# A helical minibinder against a Bdellovibrionales mRNA interferase

The starting design is a 68-residue minibinder that lays its second and third helices against an mRNA interferase from Bdellovibrionales.

Target sequence: MAAILRGQVYFCDLEPTKGREQAGIRPVLIISQEFYNTPSGTVIAMALTSKEPKVSYPLTHEIKSLKLPKRSWVKISQIRILDSQRLSKCLGQLDVAEVNKIVLGLSKLIT

Starting binder: GPAERLLRIARQLVEMNDTGKYTKEQLMARYKQFGEALKAVAGDRELQMYAIALVFEAELRAEERANQ

Computed backbone of the complex, before any changes:
């Protein structure tokens, strides 16, 4: 199985939260590095949305370094720890600089 | 408790990233423990985000040093 890398965007089968849920395959951005992903069997990821948000960085960030079918934003506060088996198709990988800005956005939200 | 364990492991990973004093095997073992500790506090999203931010900031610092 190919390594899962920080900055990659995958379709992910999101597990229902409770009862009637938002089940389905949704894109997520991998923000954890390989040396976490491999030994843990999980990834730390942020949800994407194609609906233009009303809030800006550091809560959201428009993806610019990867062509996706629709304009897409990372929801930086919507972090999921996901079993790596739930990931399916890789849609590509963001530039390192863009990923680093997203990770810094997370830090701004916590401080 | 689980919260204290998670934060302890996060600080160990921060130190490992900041100093570079580890083997690859040691680093991967600590990240495995980090994953387990994150799962143990699954109901506390804010704590998970805090611990993740601490570790990821240290990873960025380590990356910057390596690029110089």
């Amino acid at each position: 199985m190919a390594a899962i890398l920080r900055g990659q965007v995958y379709f992910c089968d999101l597990e229902p939260t409770k009862g009637r849920e938002q089940a389905g395959i949704r894109p997520v951005l991998i923000i954890s590095q390989e040396f976490y992903n491999t030994p843990s069997g999980t990834v730390i990821a942020m949800a994407l949305t194609s609906k233009e948000p009303k809030v800006s960085y550091p809560l959201t960030h428009e993806i610019k370094s990867l062509k996706l079918p629709k304009r897409s934003w990372v929801k930086i506060s919507q972090i999921r720890i996901l079993d790596s088996q739930r990931l399916s198709k890789c849609l590509g990988q963001l530039d390192v600089a863009e990923v680093n800005k997203i990770v810094l956005g997370l830090s701004k939200l916590i401080t | 408790g689980p919260a204290e364990r998670l934060l302890r492991i996060a600080r160990q990973l921060v130190e490992m990233n900041d100093t570079g004093k580890y083997t690859k095997e040691q680093l991967m073992a600590r990240y495995k423990q980090f994953g387990e500790a994150l799962k143990a506090v699954a109901g506390d999203r804010e704590l998970q985000m805090y611990a993740i931010a601490l570790v990821f900031e240290a990873e960025l610092r380590a990356e910057e040093r390596a690029n110089q």

Helix 2 covers the target's Phe35, Tyr36, Pro39 and Ile81. Helix 3 crosses a hydrophobic surface that includes the target's Ile31, Ile44, Val103, Leu106 and Ile110, and adds polar links such as a salt bridge from binder Glu59 to target Arg6.

All structures and binding outcomes here are computed, and none has been checked by experiment. Each mutant is built on the running best and compared with it.

## Lys39 to Gln

This mutant ranks better and becomes the running best. In helix 2, Lys39 only grazes the target's Ser40 and Thr42, and Gln39 sits just as lightly against Thr42 and Ile81. The contacts explain little, though a neutral amide may be easier to accommodate than a charge beside this partly hydrophobic surface.

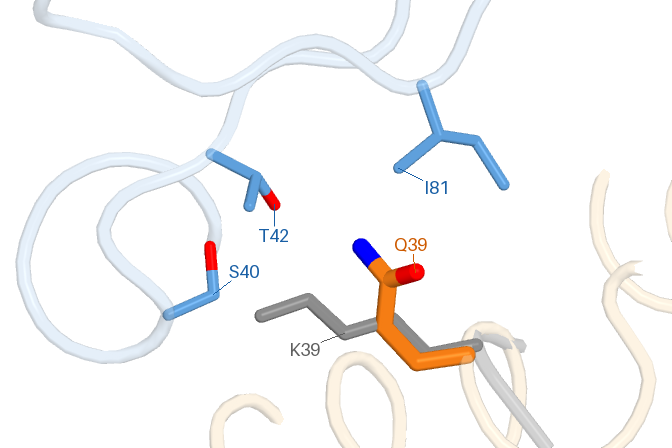
Binder Lys39 to Gln near target Ser40, Thr42 and Ile81, with the old side chain gray, the new one orange and target residues blue. In every panel, a dashed line is a polar contact in that particular model; the text counts only contacts that most of the models share.

## Met28 to Asp, Glu63 to Gln

Computed binding goes up, and both replacements are carried forward. Asp28 rests on the target's Pro39 as methionine did. Near the end of helix 3, Glu63 hardly reached the target's Asn100, whereas Gln63 hydrogen-bonds to it, and binder Glu59 also settles against target Phe35. An amide can both donate and accept hydrogen bonds, which makes Gln63 a plausible contributor, but neither replacement is tested alone.

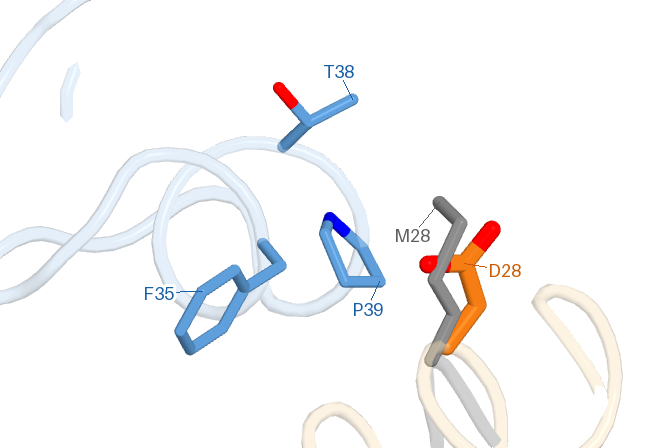
Binder Met28 to Asp beside target Phe35, Thr38 and Pro39.

## Leu27 to Phe, Gly35 to Ala, Leu60 to Asn

The result is a large predicted loss. Phe27 keeps leucine's contact with the target's Phe35, and Ala35 presses on target Tyr36, which glycine only brushed. Leu60 lay against the target's Asn100 and Val103, but the polar Asn60 makes only glancing contact. Binder Gln63 loses its hydrogen bond, and Met49 leaves target Ile79. Poorer hydrophobic cover at position 60 is one possible cause among the three.

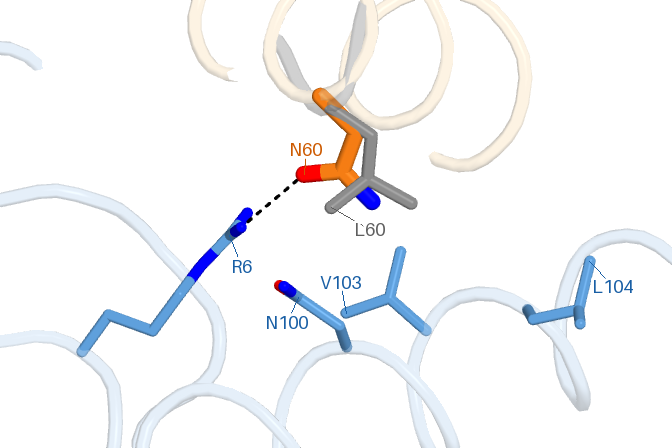
Binder Leu60 to Asn with target Arg6, Asn100, Val103 and Leu104.

## Arg45 to His, Met49 to Lys, Phe56 to Leu

This helix 3 mutant ranks worse. His45 gives up arginine's faint contacts, and Lys49 only skims the target's Ser77 and Ile79, where methionine packed against both and against Ile110. Phe56 spanned the target's Ile31, Ser32, Ile44 and Val103, while Leu56 holds only Ile31, perhaps because it is too short. Binder Ile52 gains target Ile81, and Glu59 trades target Phe35 for a hydrogen bond to Gln33, without making up the difference.

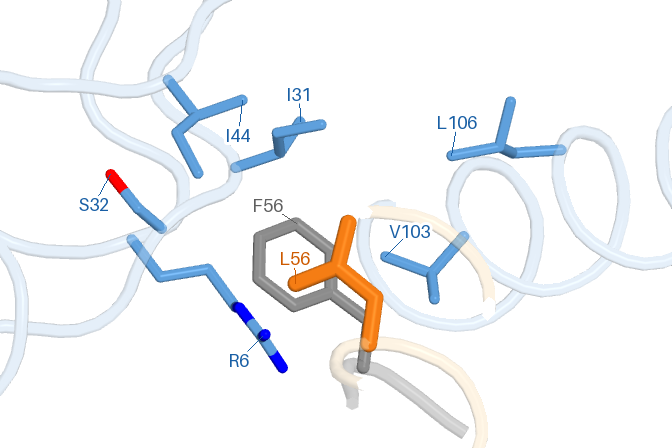
Binder Phe56 to Leu among target Arg6, Ile31, Ser32, Ile44, Val103 and Leu106.

## Leu38 to Met

With this single replacement in helix 2, computed binding goes down sharply. Both side chains lie against the target's Ile81, so the contacts do not account for the drop. Branched leucine may fit this spot, or support the binder's own helices, better than flexible methionine.

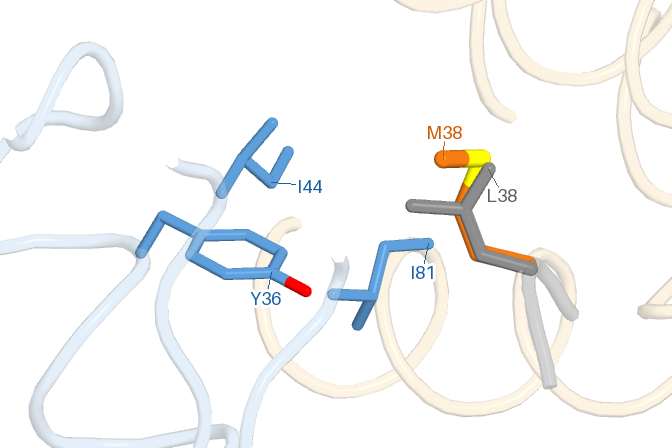
Binder Leu38 to Met near target Tyr36, Ile44 and Ile81.

## Ala53 to Trp

The tryptophan mutant is predicted to bind far worse, and it cannot be placed reliably on the target. Ala53 sits in the middle of helix 3, against the target's Leu106 and Ile110. A methyl group lets the two helices approach closely, and there is probably no room for an indole ring.

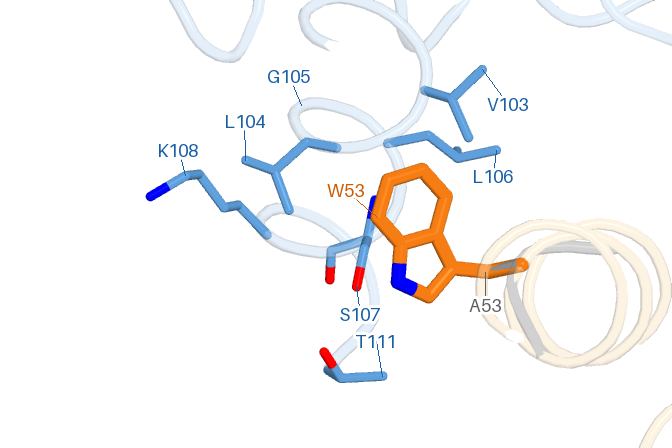
Binder Ala53 to Trp, laid onto the earlier pose, against the target stretch from Val103 to Lys108 and Thr111.

## Tyr31 to Glu, Ile52 to Trp, Glu59 to Pro

Together these rank far worse and leave the binding mode uncertain. Any of them could be responsible. Glu31 puts a charge where tyrosine met the target's aromatic Phe35 and Tyr36, and Trp52 adds bulk where isoleucine fitted against target Ile44. Pro59 cannot form the salt bridge to target Arg6 and is likely to distort helix 3.

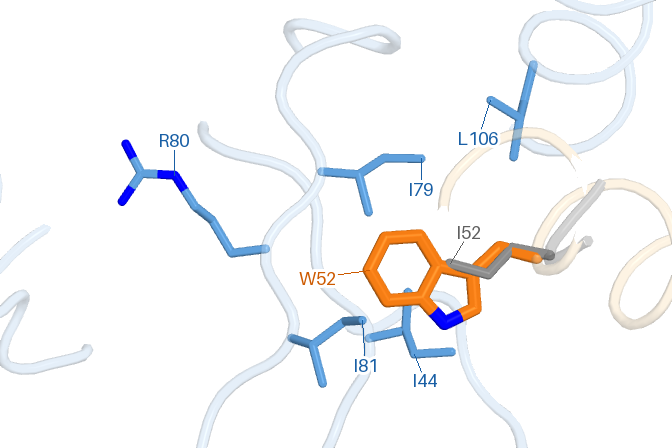
Binder Ile52 to Trp, laid onto the earlier pose, with target Ile44, Ile79, Arg80, Ile81 and Leu106.

## Met49 to Leu, Glu57 to Gln, Glu59 to Met

Computed binding falls steeply, and no dependable complex emerges. In the running best, Met49 reaches the target's Ser77, Ile79 and Ile110, Glu57 hydrogen-bonds to target Ser107, and Glu59 pairs with target Arg6. The mutant shortens the first side chain and removes the charge from the other two, which may weaken the polar anchoring of helix 3.

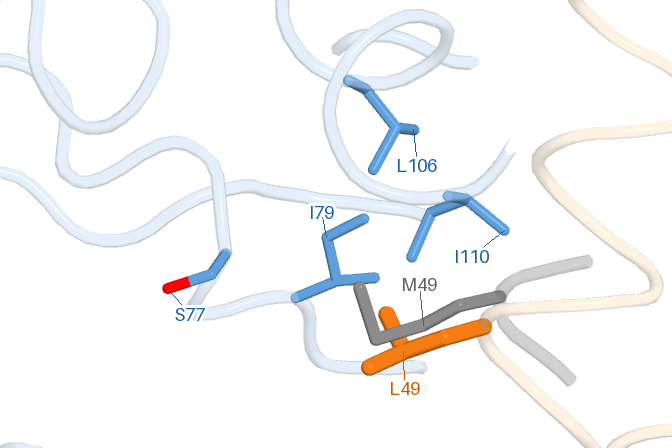
Binder Met49 to Leu near target Ser77, Ile79, Leu106 and Ile110.

## Tyr31 to Leu, Gly35 to Tyr

This pair brings a large predicted loss, with no settled position for the binder. Leu31 removes the ring that lay on the target's Phe35 and Tyr36. One turn along, Tyr35 introduces a ring where glycine just cleared target Tyr36 and Ser40, so it may push helix 2 away.

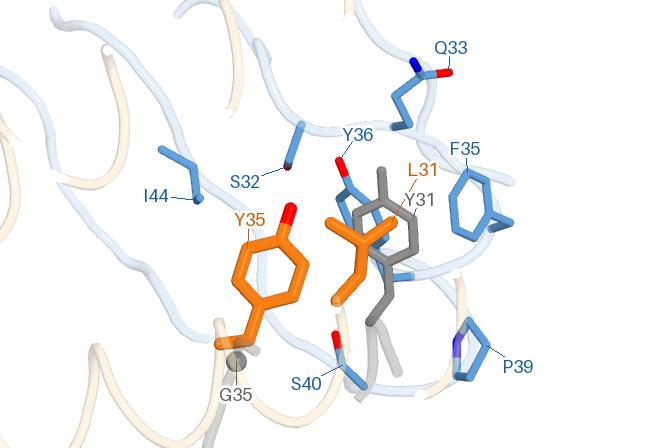
Binder Tyr31 to Leu and Gly35 to Tyr around target Phe35, Tyr36, Pro39 and Ser40.

## Leu27 to Phe, Met49 to Lys

The mutant ranks far worse. Phe27 still meets the target's Phe35. Lys49 exchanges methionine's packing for a hydrogen bond to the backbone of target Ser77, and binder Arg45 comes close to the like-charged target Arg80. Phe27 has now appeared in two heavy predicted losses, which makes it suspect, although its contacts show no fault.

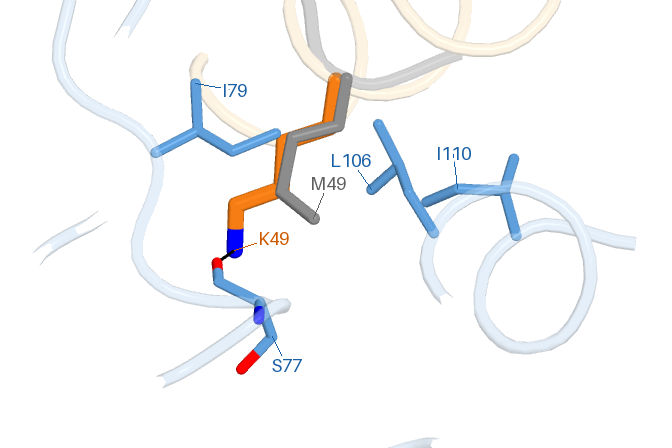
Binder Met49 to Lys beside target Ser77, Ile79, Leu106 and Ile110.

## Asp28 to Glu, Gly35 to Leu

Computed binding goes down by a wide margin. Leu35 reaches the target's Thr42 and Ile44, and binder Gln39 and Met49 pick up packing too, though Met49 loses target Ile79. However, Glu28 loosens from target Pro39, Lys32 leaves it, and Phe34 leaves target Tyr36. The pattern suggests that filling the space above glycine shifts helix 2 off its seat.

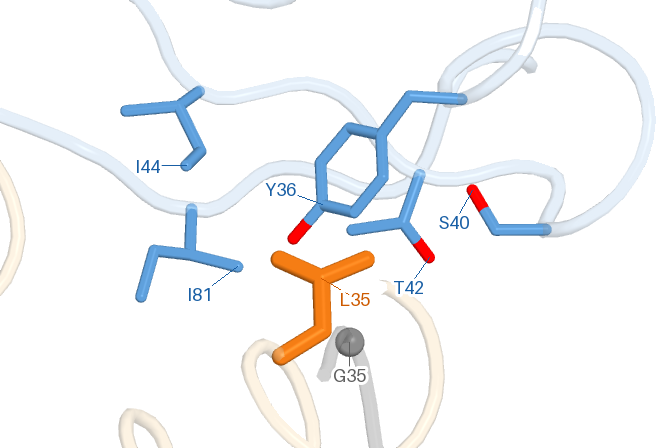
Binder Gly35 to Leu among target Tyr36, Ser40, Thr42, Ile44 and Ile81.

## Asp28 to Met, Met49 to Lys, Phe56 to Met

This combination is predicted to bind better and becomes the running best. Met28 restores the original residue on the target's Pro39, and Lys49 again hydrogen-bonds to the backbone of target Ser77. Met56 keeps phenylalanine's contacts with the target's Ile31, Ser32, Ile44 and Val103, so reach seems to matter more here than an aromatic ring. Binder Ile52 gains target Ile81, Leu60 gains Leu104, and Glu59 moves from Phe35 to Gln33.

No single replacement can take the credit. Lys49 also appeared in two predicted losses, so it is evidently tolerated in the right company.

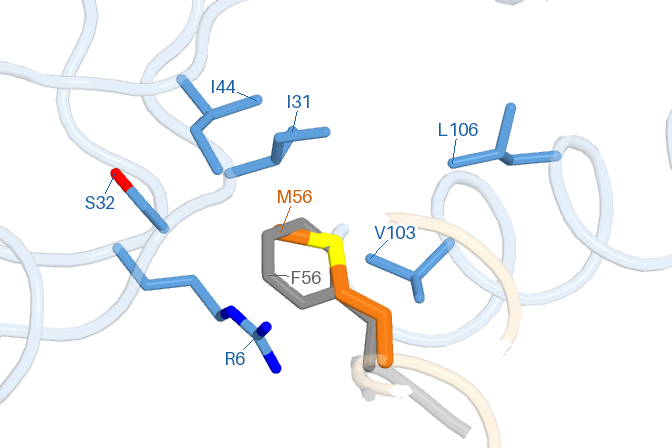
Binder Phe56 to Met among target Arg6, Ile31, Ser32, Ile44, Val103 and Leu106.

## Ile9 to Val

The mutant ranks about the same and is not kept. Position 9 lies in helix 1, where neither side chain makes lasting contact with the target, so removing one carbon would be expected to matter little.

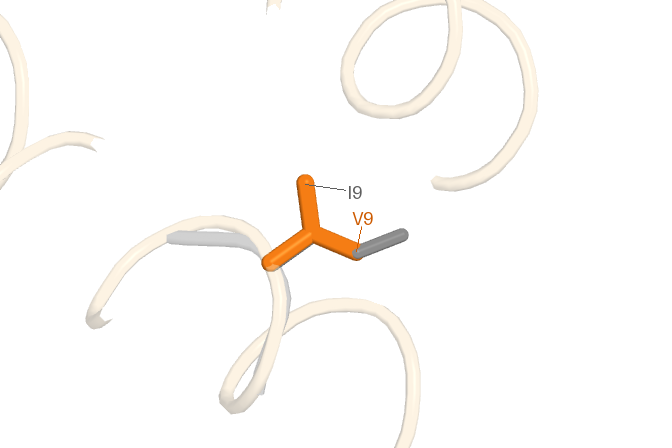
Binder Ile9 to Val, with no target residue close enough to draw.

## Met28 to Phe, Phe34 to Ile, Gln48 to Leu

These replacements give a large predicted loss and no trustworthy pose. Met28 lay on the target's Pro39, Phe34 on Tyr36 and Gln48 on Ile81. All the new side chains are hydrophobic, so the trouble may be shape, such as a rigid ring at 28 or a missing one at 34.

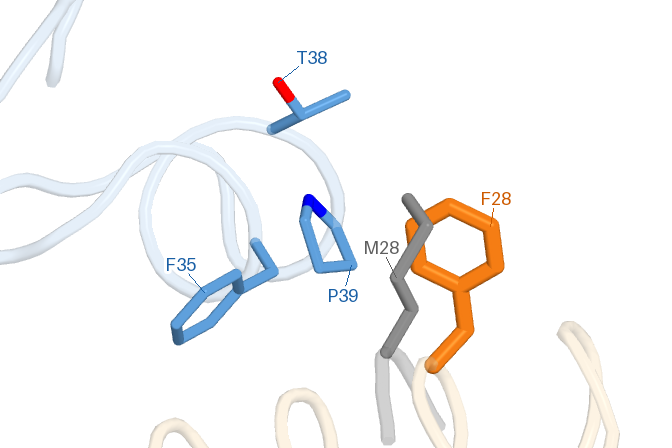
Binder Met28 to Phe, laid onto the earlier pose, near target Phe35, Thr38 and Pro39.

## Tyr31 to Met, Gly35 to Asp, Leu38 to Met

The mutant is predicted to bind far worse, and its placement is unresolved. All three positions face the target's Tyr36. Met31 gives up a ring, Asp35 brings charge into a tight space, and Met38 repeats a replacement that already ranked far worse alone.

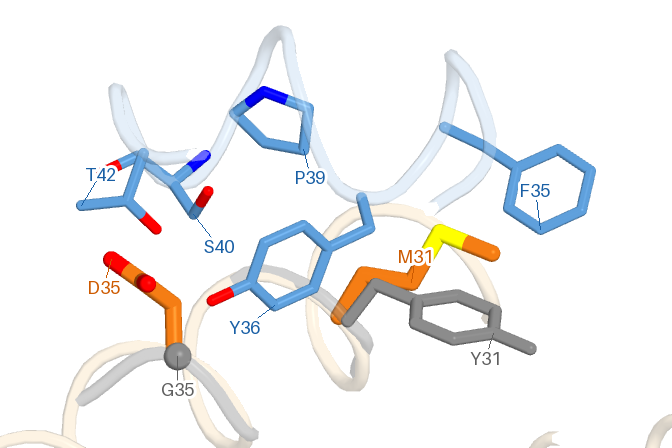
Binder Tyr31 to Met and Gly35 to Asp, laid onto the earlier pose, with target Phe35, Tyr36, Pro39, Ser40 and Thr42.

## Leu27 to Tyr, Leu60 to Gln

Computed binding drops heavily, leaving no clear docking arrangement. The two leucines sat on the target's Phe35 and on its Asn100, Val103 and Leu104, respectively. An earlier mutant also combined a ring at 27 with an amide at 60, so the two effects remain entangled.

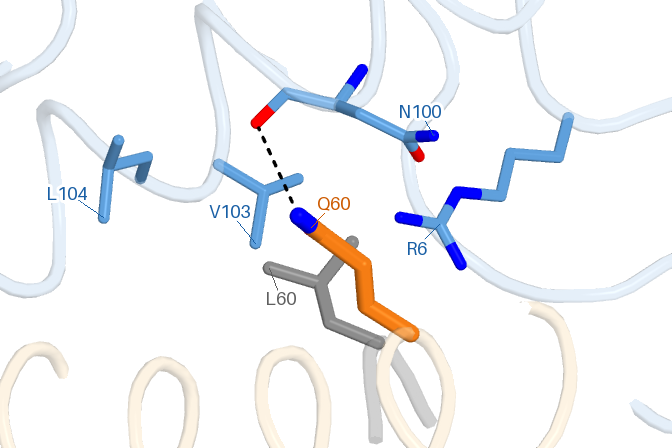
Binder Leu60 to Gln with target Arg6, Asn100, Val103 and Leu104.

## Ala53 to Glu, Leu60 to Ile

This pair ranks far worse. Glu53 keeps alanine's contacts and adds a hydrogen bond to the target's Ser107, but it carries a charge up against Leu106 and Ile110. Ile60 holds target Val103 and Leu104 while losing Asn100. Binder Arg45 gains a hydrogen bond to the backbone of target Ile79, yet Tyr50 and Ile52 lose target Ile110 and Ile81. The new bonds apparently do not repay the disturbed packing.

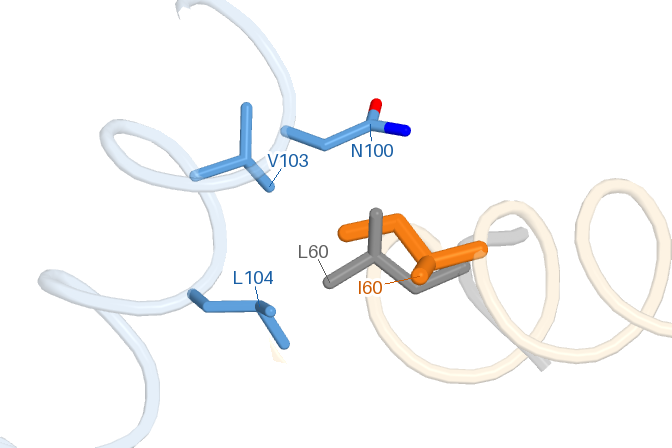
Binder Leu60 to Ile against target Asn100, Val103 and Leu104.

## Phe34 to Trp, Glu59 to Gln

The predicted loss is large. Trp34 stays on the target's Tyr36 and extends to Ile44, which binder Met56 no longer touches. Neutral Gln59 loses both the salt bridge to target Arg6 and the hydrogen bond to target Gln33. Either crowding by the larger ring or the missing charge could explain the result.

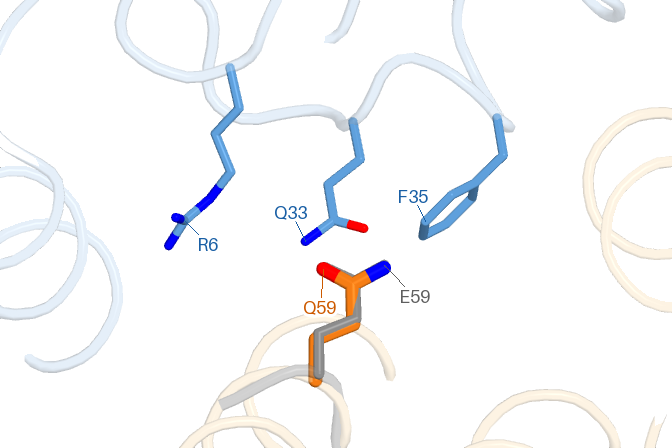
Binder Glu59 to Gln near target Arg6, Gln33 and Phe35.

## Leu27 to Asp, Lys32 to Arg, Ile52 to Phe

This mutant ranks far worse, with no credible bound structure. Asp27 offers a charge to the target's Phe35, and Phe52 may overfill the space that isoleucine occupied against target Ile44 and Ile81. Arg32 looks the mildest change, since it keeps a long basic side chain where lysine lay on target Pro39.

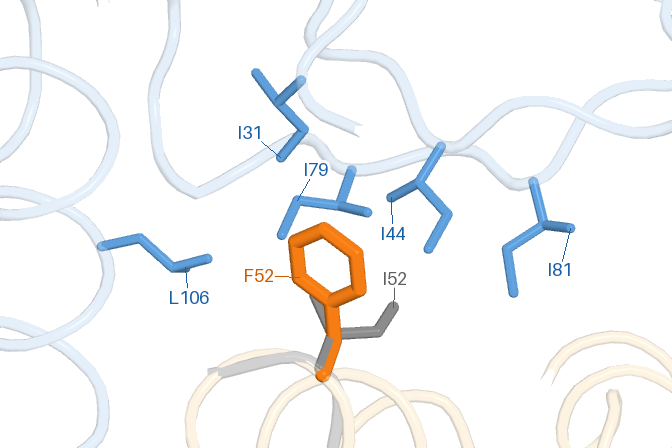
Binder Ile52 to Phe, laid onto the earlier pose, among target Ile31, Ile44, Ile79, Ile81 and Leu106.

## The final design

The best design overall comes from the Asp28 to Met, Met49 to Lys and Phe56 to Met mutant. It ranks far better than the start, and its predicted interface is confident. Its net replacements are Lys39 to Gln, Met49 to Lys, Phe56 to Met and Glu63 to Gln.

Final binder: GPAERLLRIARQLVEMNDTGKYTKEQLMARYKQFGEALQAVAGDRELQKYAIALVMEAELRAQERANQ

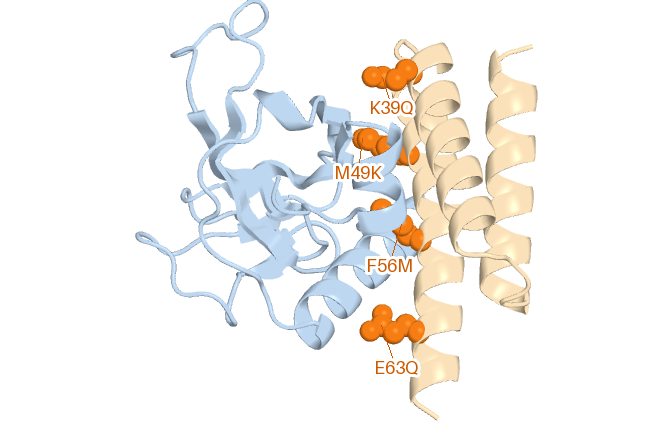
The final complex, with the target pale blue, the binder pale orange and side chains that differ from the start as orange spheres.

## What this target wants from a binder

Along helix 2, the predictions favor Leu27, Tyr31, Phe34 and Leu38 over the target's Phe35, Tyr36 and Ile81, with glycine at 35 and glutamine rather than lysine at 39. Along helix 3, they favor Ile52 on target Ile44 and Ile81, a small Ala53 against Leu106 and Ile110, a long hydrophobic side chain at 56 reaching from Ile31 to Val103, and Leu60 on Val103 and Leu104.

Polar partners border this core in the best model: binder Glu59 with target Arg6 and Gln33, Glu57 with Ser107 and Thr111, Gln63 with Asn100, and Lys49 with the backbone of Ser77.

The clearest things to avoid are tryptophan at 53 and methionine at 38, each a large predicted loss alone. Evidence from combined replacements also argues against any side chain at 35, rings at 27 or 52, charge on the hydrophobic patches, amides at 60, and losing the ring at 31 or the carboxylate at 59.